Substitutions in a minibinder against a Bacillota winged helix-turn-helix regulator

The target is a winged helix-turn-helix transcriptional regulator from Bacillota.

Target sequence: MESMTATAGILKLLANPVRLCLLQKLLGEGELNVSQITSCMDVSQSAISQHLAKLRLNGIVEARKAGNQVFYACRRDDIRDIMAALFKEER

Starting binder: SSSSEQFRARIEIGRALKRSGVLTERQFTPFLEFVEAMESSSSEEVDALLLTFIIRRRRARRRGASEEDLEEIFRRFMERARRVASS

Backbone model:
């Protein structure tokens, strides 16, 4: 029950254009802080931080503190596969 | 819970799968009909089955699965999803 709920919750998280773009960047770049992400998106830094917090709370991304910065990464192979299916080709 | 958000999520993900080619035109029609029939439902099991289908289909394709194998993965997903919805 909890497993299916956690998995189903992923669908709602991924049905958001900002969160999809964040995940594409993290999967493509590996690890980024909020400033690096903000430089590539037409979205405020506070909105990006809120989306990252939501992804982190739901176990989709990880956060690593380095000095006064926080770096985010997506290291889940299931998320990588879903994102590839949504955005990379199928013939 | 908001069944409207689940419905929109299923529709948005389904359209992305059609655009990327994971769902063919022939597969998208029955998929969309099923999602519309489930509009007022907040079934989390159906959503989990959908995500599992996406992952299985992607991994099978990377392994070089035949078109017949990919069709079977879709068929099994739809059978399981319909069974859940009818119970």
């Amino acid at each position: 029950m909890e497993s299916m709920t956690a998995t189903a919750g992923i669908l709602k998280l991924l049905a958001n254009p900002v969160r999809l773009c964040l995940l594409q960047k993290l999967l493509g770049e590996g690890e980024l802080n909020v400033s690096q992400i903000t430089s590539c998106m037409d979205v405020s830094q506070s909105a990006i931080s809120q989306h990252l917090a939501k992804l982190r709370l739901n176990g989709i991304v990880e956060a690593r503190k380095a000095g006064n910065q926080v770096f985010y990464a997506c290291r889940r192979d299931d998320i990588r596969d879903i994102m590839a299916a949504l955005f990379k080709e199928e013939r | 819970s908001s069944s409207s958000e689940q419905f929109r999520a299923r529709i948005e993900i389904g359209r992305a799968l059609k655009r990327s080619g994971v769902l063919t035109e022939r597969q998208f029609t029955p998929f969309l009909e099923f999602v519309e029939a489930m509009e007022s439902s907040s079934s989390e099991e159906v959503d989990a089955l959908l995500l599992t289908f996406i992952i299985r289909r992607r991994r099978a394709r990377r392994r070089g699965a035949s078109e017949e194998d990919l069709e079977e993965i879709f068929r099994r997903f739809m059978e399981r999803a319909r069974r859940v919805a009818s119970s």

All structures and binding effects described here are computed predictions, and none has been measured.

The first mutant is p.Leu50Phe, and predicted affinity increases. Position 50, in the binder's third helix, rests against target Leu11 with either side chain, but the aromatic ring probably covers that leucine more fully. In the binder's first helix, Ala9 also gains contact with target Lys12, and Leu17 with target Ala85. This mutant becomes the baseline.

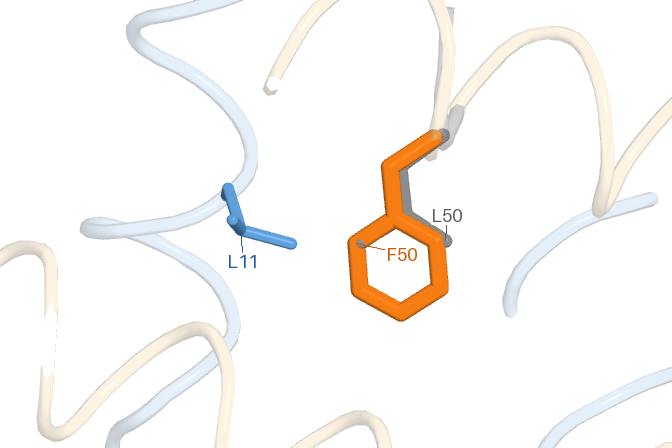
Close-up of p.Leu50Phe with target Leu11, showing the old side chain in gray, the new one in orange and the target in blue. The close-ups each come from a single predicted structure, whose polar contacts are dashed; a bond that most other predictions lack is treated as absent in the text.

With p.Ala48Val/p.Ile54Tyr, predicted affinity decreases sharply. In the baseline, these third-helix residues lie against target Thr7 and Ile82, respectively. The mutant has no reliable binding pose, so its contacts cannot be read. Both substitutions add bulk and could crowd the interface, but their effects cannot be separated.

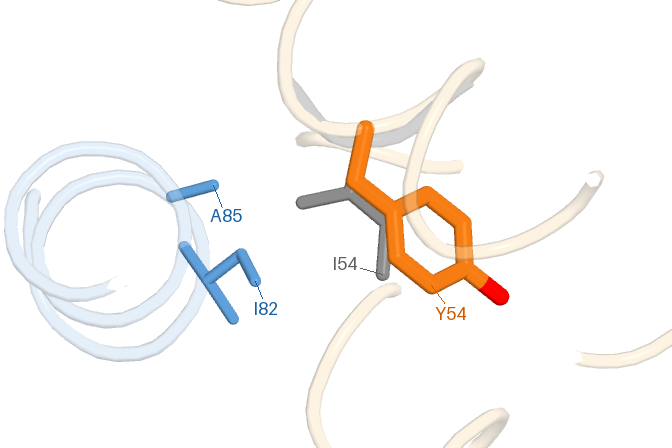
p.Ile54Tyr, laid onto the baseline pose, with target Ile82 and Ala85.

Next comes p.Ala16Leu/p.Ser20Asn, in the first helix, which increases predicted affinity. Binder Ala16 only grazes target Leu86, whereas leucine is long enough to pack against it. Asn20 keeps the serine's hydrogen bond to the backbone of target Ala85, adds one to the backbone of Glu89, and lies against Leu86, Phe87 and Glu89. Binder Glu5 also picks up target Lys12. Either the nonpolar packing or the amide's longer reach could explain the gain, and both substitutions enter the baseline.

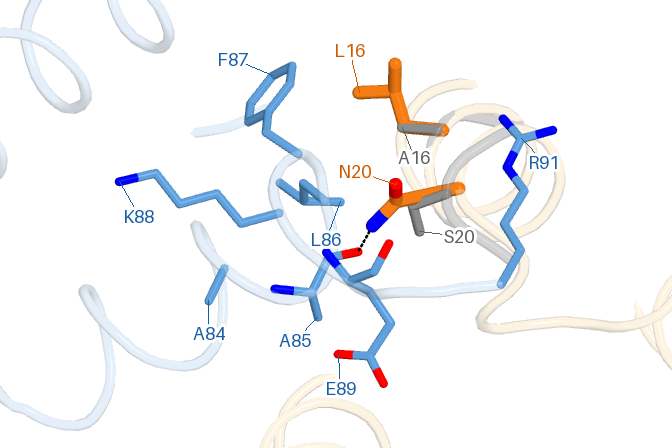
p.Ala16Leu/p.Ser20Asn beside the target stretch from Ala84 to Glu89, and Arg91.

Predicted affinity decreases for p.Gln6Tyr. This first-helix position touches target Lys12 before and after the substitution, and binder Glu5 even gains a salt bridge to that lysine. The contacts do not explain the loss, and Gln6 stays.

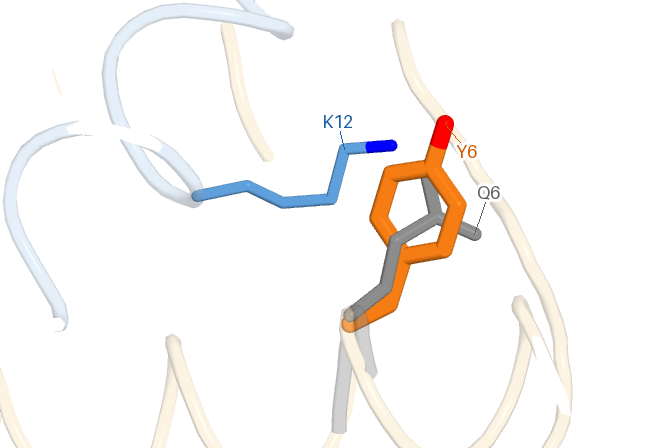
p.Gln6Tyr with target Lys12.

The mutant p.Glu12Met leaves predicted affinity about the same. Glu12, in the binder's first helix, touches target Ala15, and methionine extends that contact to Pro17. A flexible nonpolar chain is a reasonable match for those residues, but the extra contact brings no clear benefit, so the baseline is unchanged.

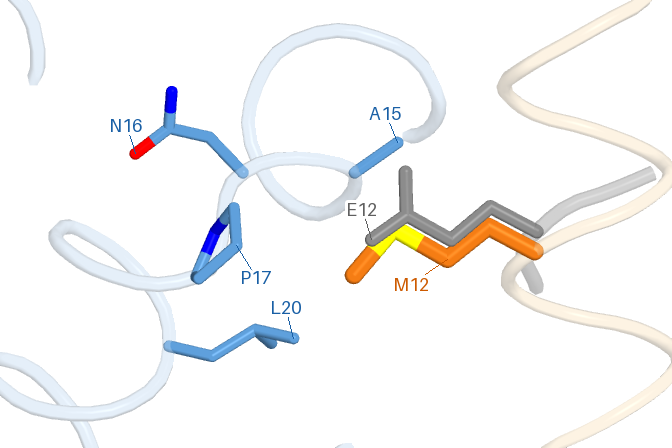
p.Glu12Met with target Ala15, Asn16, Pro17 and Leu20.

For p.Leu16Val/p.Arg19Met, both in the first helix, there is a large decrease in predicted affinity. Val16 still touches target Leu86, and position 19 has no lasting target contact as either residue. Binder Asn20, however, stops packing against target Leu86 and Phe87, and binder Gln6 loses target Lys12. New contacts, from Asn20 to the target's Leu86 backbone and from binder Ile55 to target Asp81, evidently do not compensate. The shorter, beta-branched valine may seat the helix less well, though losing the arginine could also matter.

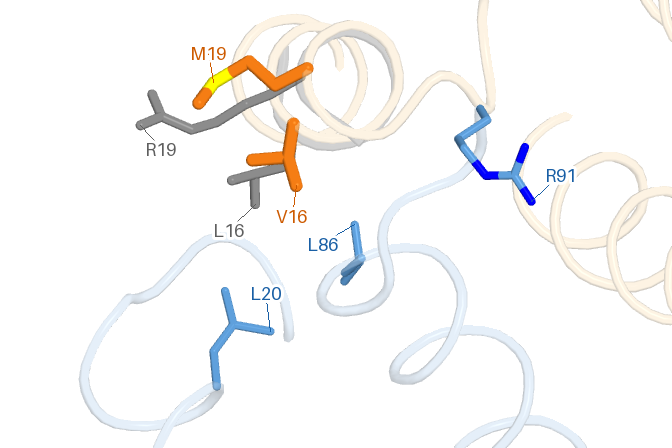
p.Leu16Val/p.Arg19Met with target Leu20, Leu86 and Arg91.

Combining p.Asn20Ser/p.Arg58Lys decreases predicted affinity steeply, and the binder adopts a different pose. Asn20's side-chain hydrogen bonds and packing give way to a backbone-to-backbone bond between Ser20 and target Glu90. In the third helix, Arg58 rests on target Asp81 and Ala84, while Lys58 instead lies on Ala85 and Leu86, bonds to the Lys88 backbone and pairs with Glu90. These conservative-looking substitutions thus rearrange the contacts along the target's C-terminal end, and neither can be blamed alone.

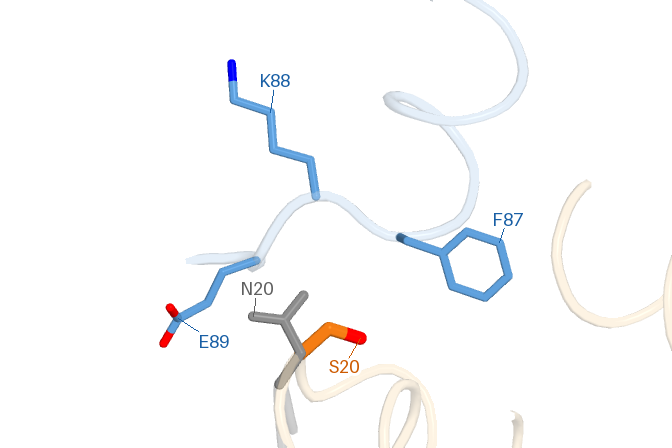
p.Asn20Ser, with the baseline binder laid onto the new pose, near target Phe87, Lys88 and Glu89.

With p.Thr52Arg, predicted affinity is essentially unchanged. Although this position is in the binder's third helix, neither threonine nor arginine holds a contact with the target, so the added charge has no apparent partner there. The baseline keeps Thr52.

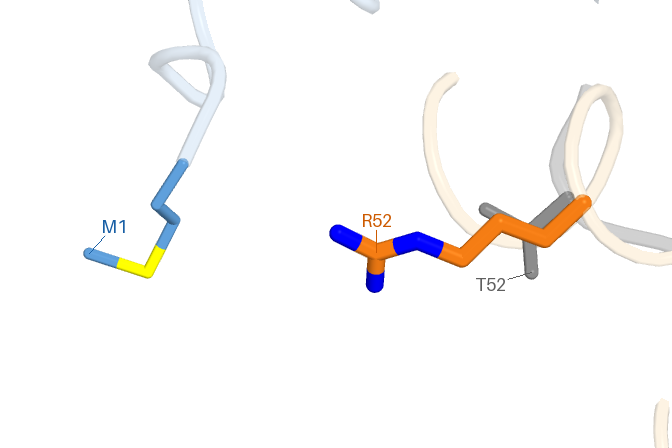
p.Thr52Arg with target Met1.

The pair p.Gly21Tyr/p.Ala48Val gives a large decrease in predicted affinity. Gly21, in the loop after the binder's first helix, just brushes target Arg91, and tyrosine finds no stable partner. Val48 keeps the alanine's contacts with target Met4 and Thr7 and adds Ala8. Both mutants carrying Val48 fare badly, which suggests that space is tight there. Still, it is never tested alone, and the loop may need the backbone angles that glycine allows.

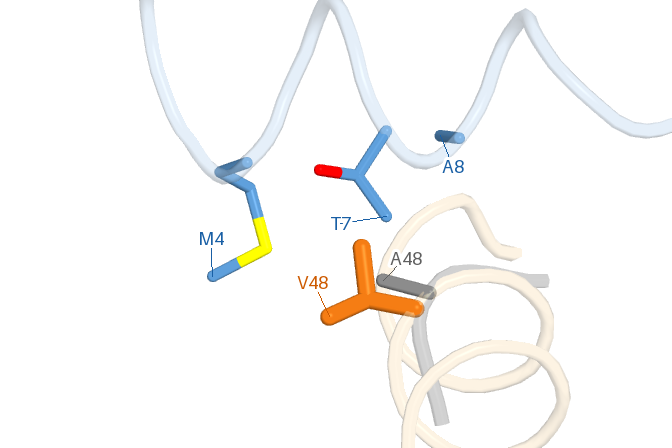
p.Ala48Val with target Met4, Thr7 and Ala8.

Predicted affinity hardly moves with p.Ile73Leu. This exchange of similar nonpolar residues is in the binder's fourth helix, away from the target. A salt bridge appears between binder Arg58 and target Glu90 without a clear benefit, and the substitution is not kept.

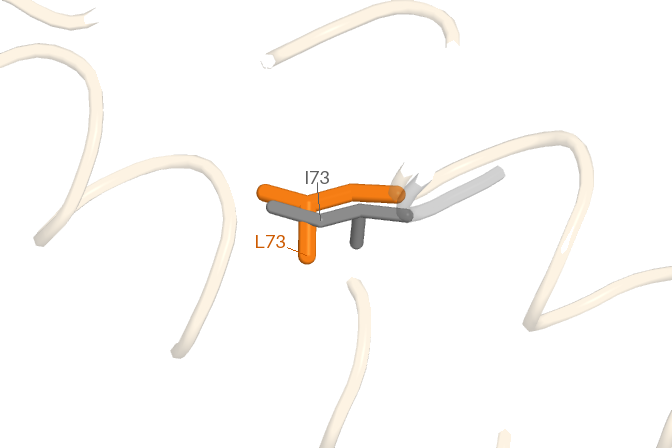
p.Ile73Leu, with no target residue close enough to be drawn.

In the third helix, p.Ile55Val/p.Arg59Thr decreases predicted affinity substantially. Ile55 touches target Asp78 and Ile82, but the shorter valine reaches only Ile82. Arg59 lies against target Asp81 and forms a salt bridge with it, while the short, neutral threonine does neither. Losing that charge pair is a plausible cause, although the reduced packing may contribute.

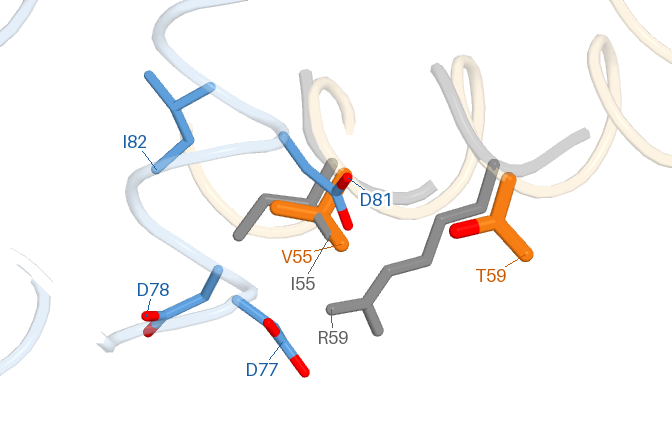
p.Ile55Val/p.Arg59Thr with target Asp77, Asp78, Asp81 and Ile82.

The mutant p.Leu17Asp/p.Glu45Ile shows a steep decrease in predicted affinity and cannot be placed confidently on the target. In the baseline, binder Leu17 packs against target Ala85 and Leu86, and Glu45, early in the third helix, touches target Met4. Putting a carboxylate against a nonpolar patch is usually costly, so Asp17 is the likelier cause, but Ile45 is not ruled out.

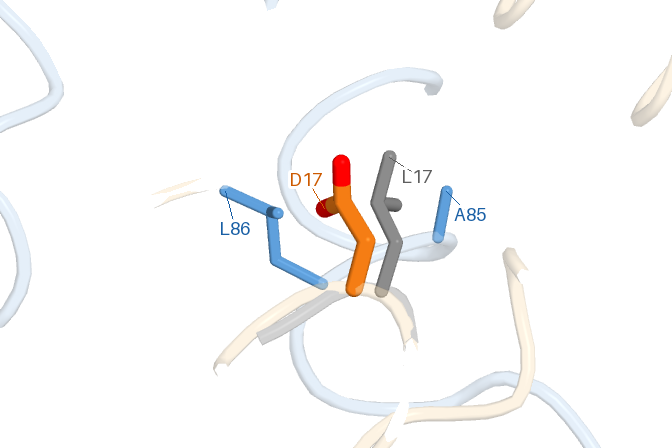
p.Leu17Asp, laid onto the baseline pose, with target Ala85 and Leu86.

On its own, p.Asp47Ala decreases predicted affinity greatly and leaves no dependable pose. Asp47, in the binder's third helix, lies against target Ala8 and Leu11 without a salt bridge. Alanine might seem the better match for those nonpolar neighbors, yet the model strongly prefers aspartate. Its shape or charge may help position the helix, though the contacts do not show how.

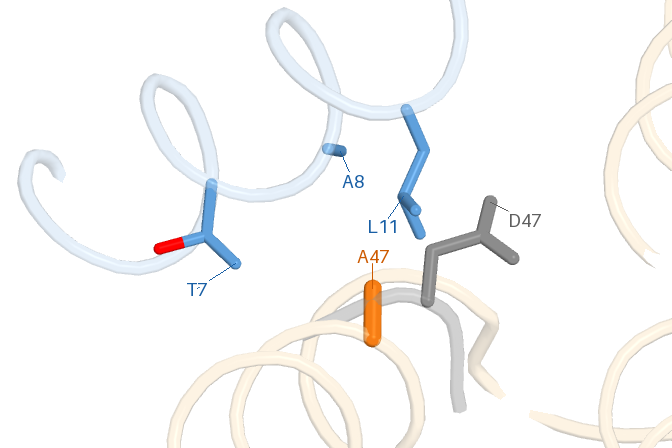
p.Asp47Ala with target Thr7, Ala8 and Leu11.

For p.Glu45Val/p.Arg59Tyr, predicted affinity decreases heavily, and the binding pose is unresolved. The substitutions replace the binder residues that touch target Met4 and pair with target Asp81. Tyrosine cannot supply the arginine's positive charge, and valine is less favorable in a helix than glutamate, so either could be responsible.

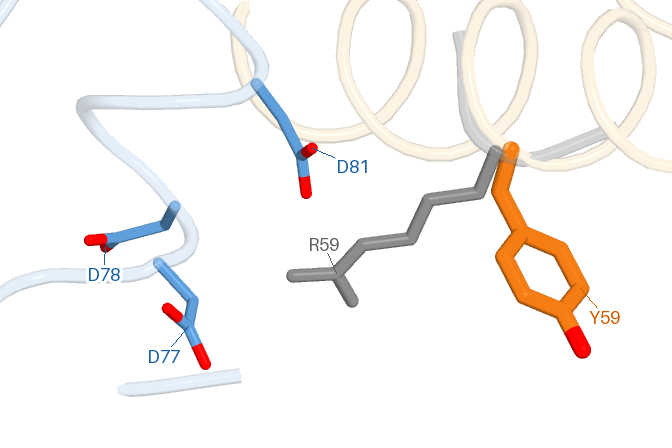
p.Arg59Tyr, laid onto the baseline pose, with target Asp77, Asp78 and Asp81.

A large decrease in predicted affinity follows p.Ser1Met/p.Ile54Phe, again with no trustworthy pose. Ser1, at the binder's N-terminus, has no regular target contact, whereas Ile54 packs against target Ile82. Together with the earlier Tyr54 mutant, this suggests that an aromatic ring fits poorly here, although each ring comes with another substitution.

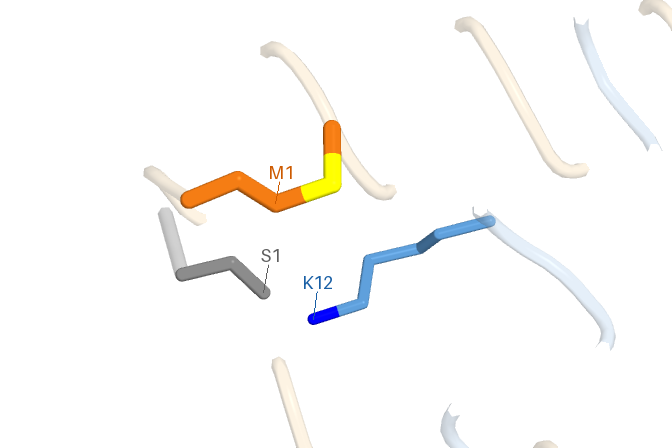
p.Ser1Met, laid onto the baseline pose, with target Lys12.

With p.Glu12Met/p.Leu51Val, predicted affinity increases. Met12 reaches target Asn16 and Pro17 as well as Ala15. Val51, in the third helix, retains the leucine's contacts with target Thr7, Ile10 and Leu11. Meanwhile binder Gln6 loses target Lys12, and binder Ile13 loses target Leu14. Since Met12 alone makes little difference, the gain probably depends on Val51, by itself or in combination. Perhaps the smaller side chain lets the helices settle together more comfortably. Both substitutions join the baseline.

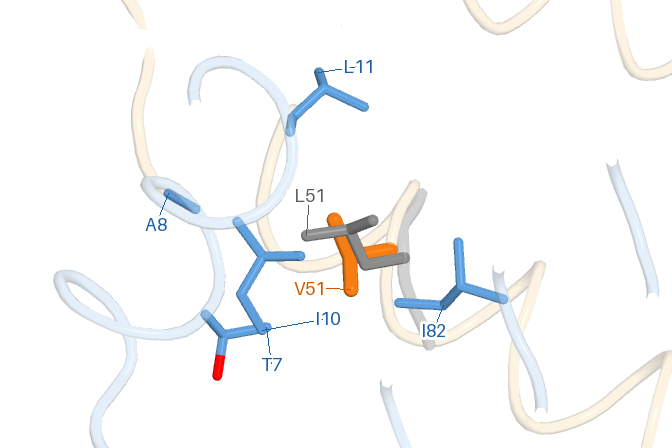
p.Leu51Val with target Thr7, Ala8, Ile10, Leu11 and Ile82.

The mutant p.Arg59Tyr/p.Arg62Lys decreases predicted affinity. Tyr59 gives up the arginine's packing and salt bridge with target Asp81. Further along the third helix, position 62, which has no consistent target contact as arginine, takes over the salt bridge as lysine. The substitute pairing apparently falls short of what Arg59 provides, and both arginines stay.

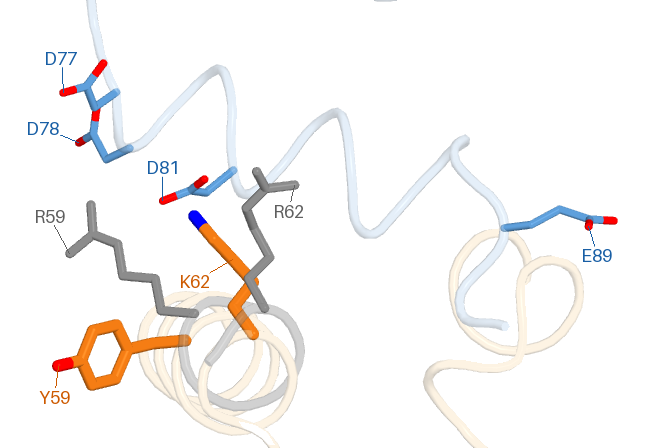
p.Arg59Tyr/p.Arg62Lys with target Asp77, Asp78, Asp81 and Glu89.

For p.Asn20Asp, predicted affinity decreases sharply, and no convincing pose emerges. In the baseline, binder Asn20 hydrogen-bonds to the backbone of target Ala85 and lies against Leu86 and Phe87. Aspartate has nearly the same shape but cannot donate a side-chain hydrogen bond, as both asparagine and the original serine can. It probably also places a negative charge against backbone carbonyl oxygens at the end of the target's helix.

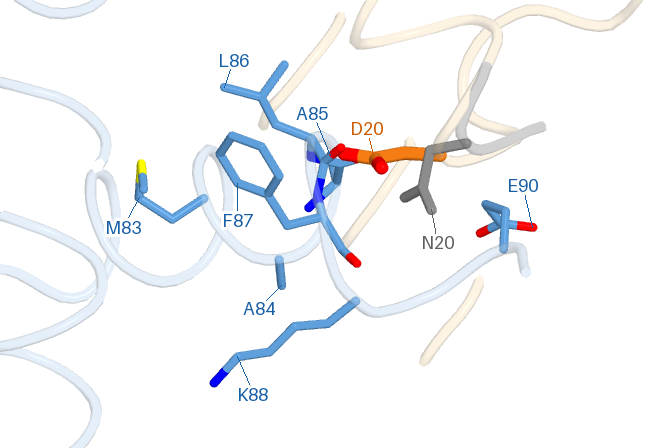
p.Asn20Asp, laid onto the baseline pose, with target Met83 through Lys88, and Glu90.

The best design overall carries p.Glu12Met/p.Ala16Leu/p.Ser20Asn/p.Leu50Phe/p.Leu51Val. Its interface is modelled with confidence, and its predicted affinity is far higher than that of the starting binder.

Final binder: SSSSEQFRARIMIGRLLKRNGVLTERQFTPFLEFVEAMESSSSEEVDALFVTFIIRRRRARRRGASEEDLEEIFRRFMERARRVASS

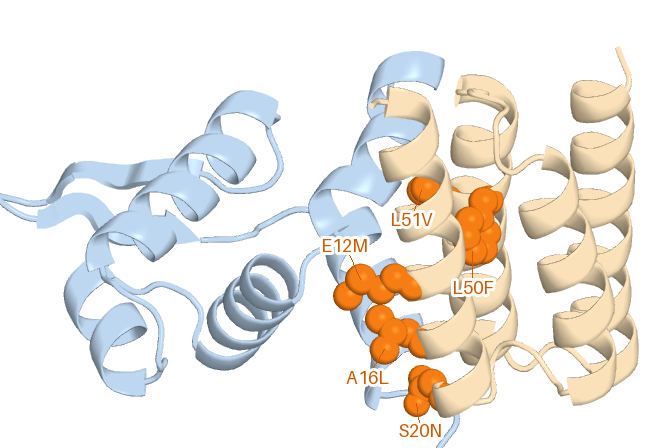
The final complex, with the target in pale blue, the binder in pale orange and the side chains that differ from the start as orange spheres.

The predictions favor a binder that covers the nonpolar surface around target Leu11, Ile82 and Leu86 with carefully sized side chains. In the binder's third helix, that means an aromatic Phe50 on target Leu11, a compact Val51 beside it, a small Ala48 near target Thr7, and isoleucines at 54 and 55 against target Ile82. In the first helix, Ile13, Leu16 and Leu17 surround target Leu86, while Met12 reaches target Pro17 with no clear benefit alone.

Among polar residues, the models favor Asp47 and a neutral hydrogen-bond donor at binder position 20, with asparagine in the best design. Binder Arg59 pairs with target Asp81, while binder Arg57 and Arg61, never varied, pair with target Glu90.

The clearest things to avoid are aspartate at binder position 20 and alanine at 47, followed by tyrosine at 6, each tested alone. Paired substitutions also argue, less directly, against aromatic rings at 54, extra bulk at 48, a charge at 17 and losing Arg59. Additional contacts do not by themselves mean higher predicted affinity, so size and chemistry need to match the particular patch of target.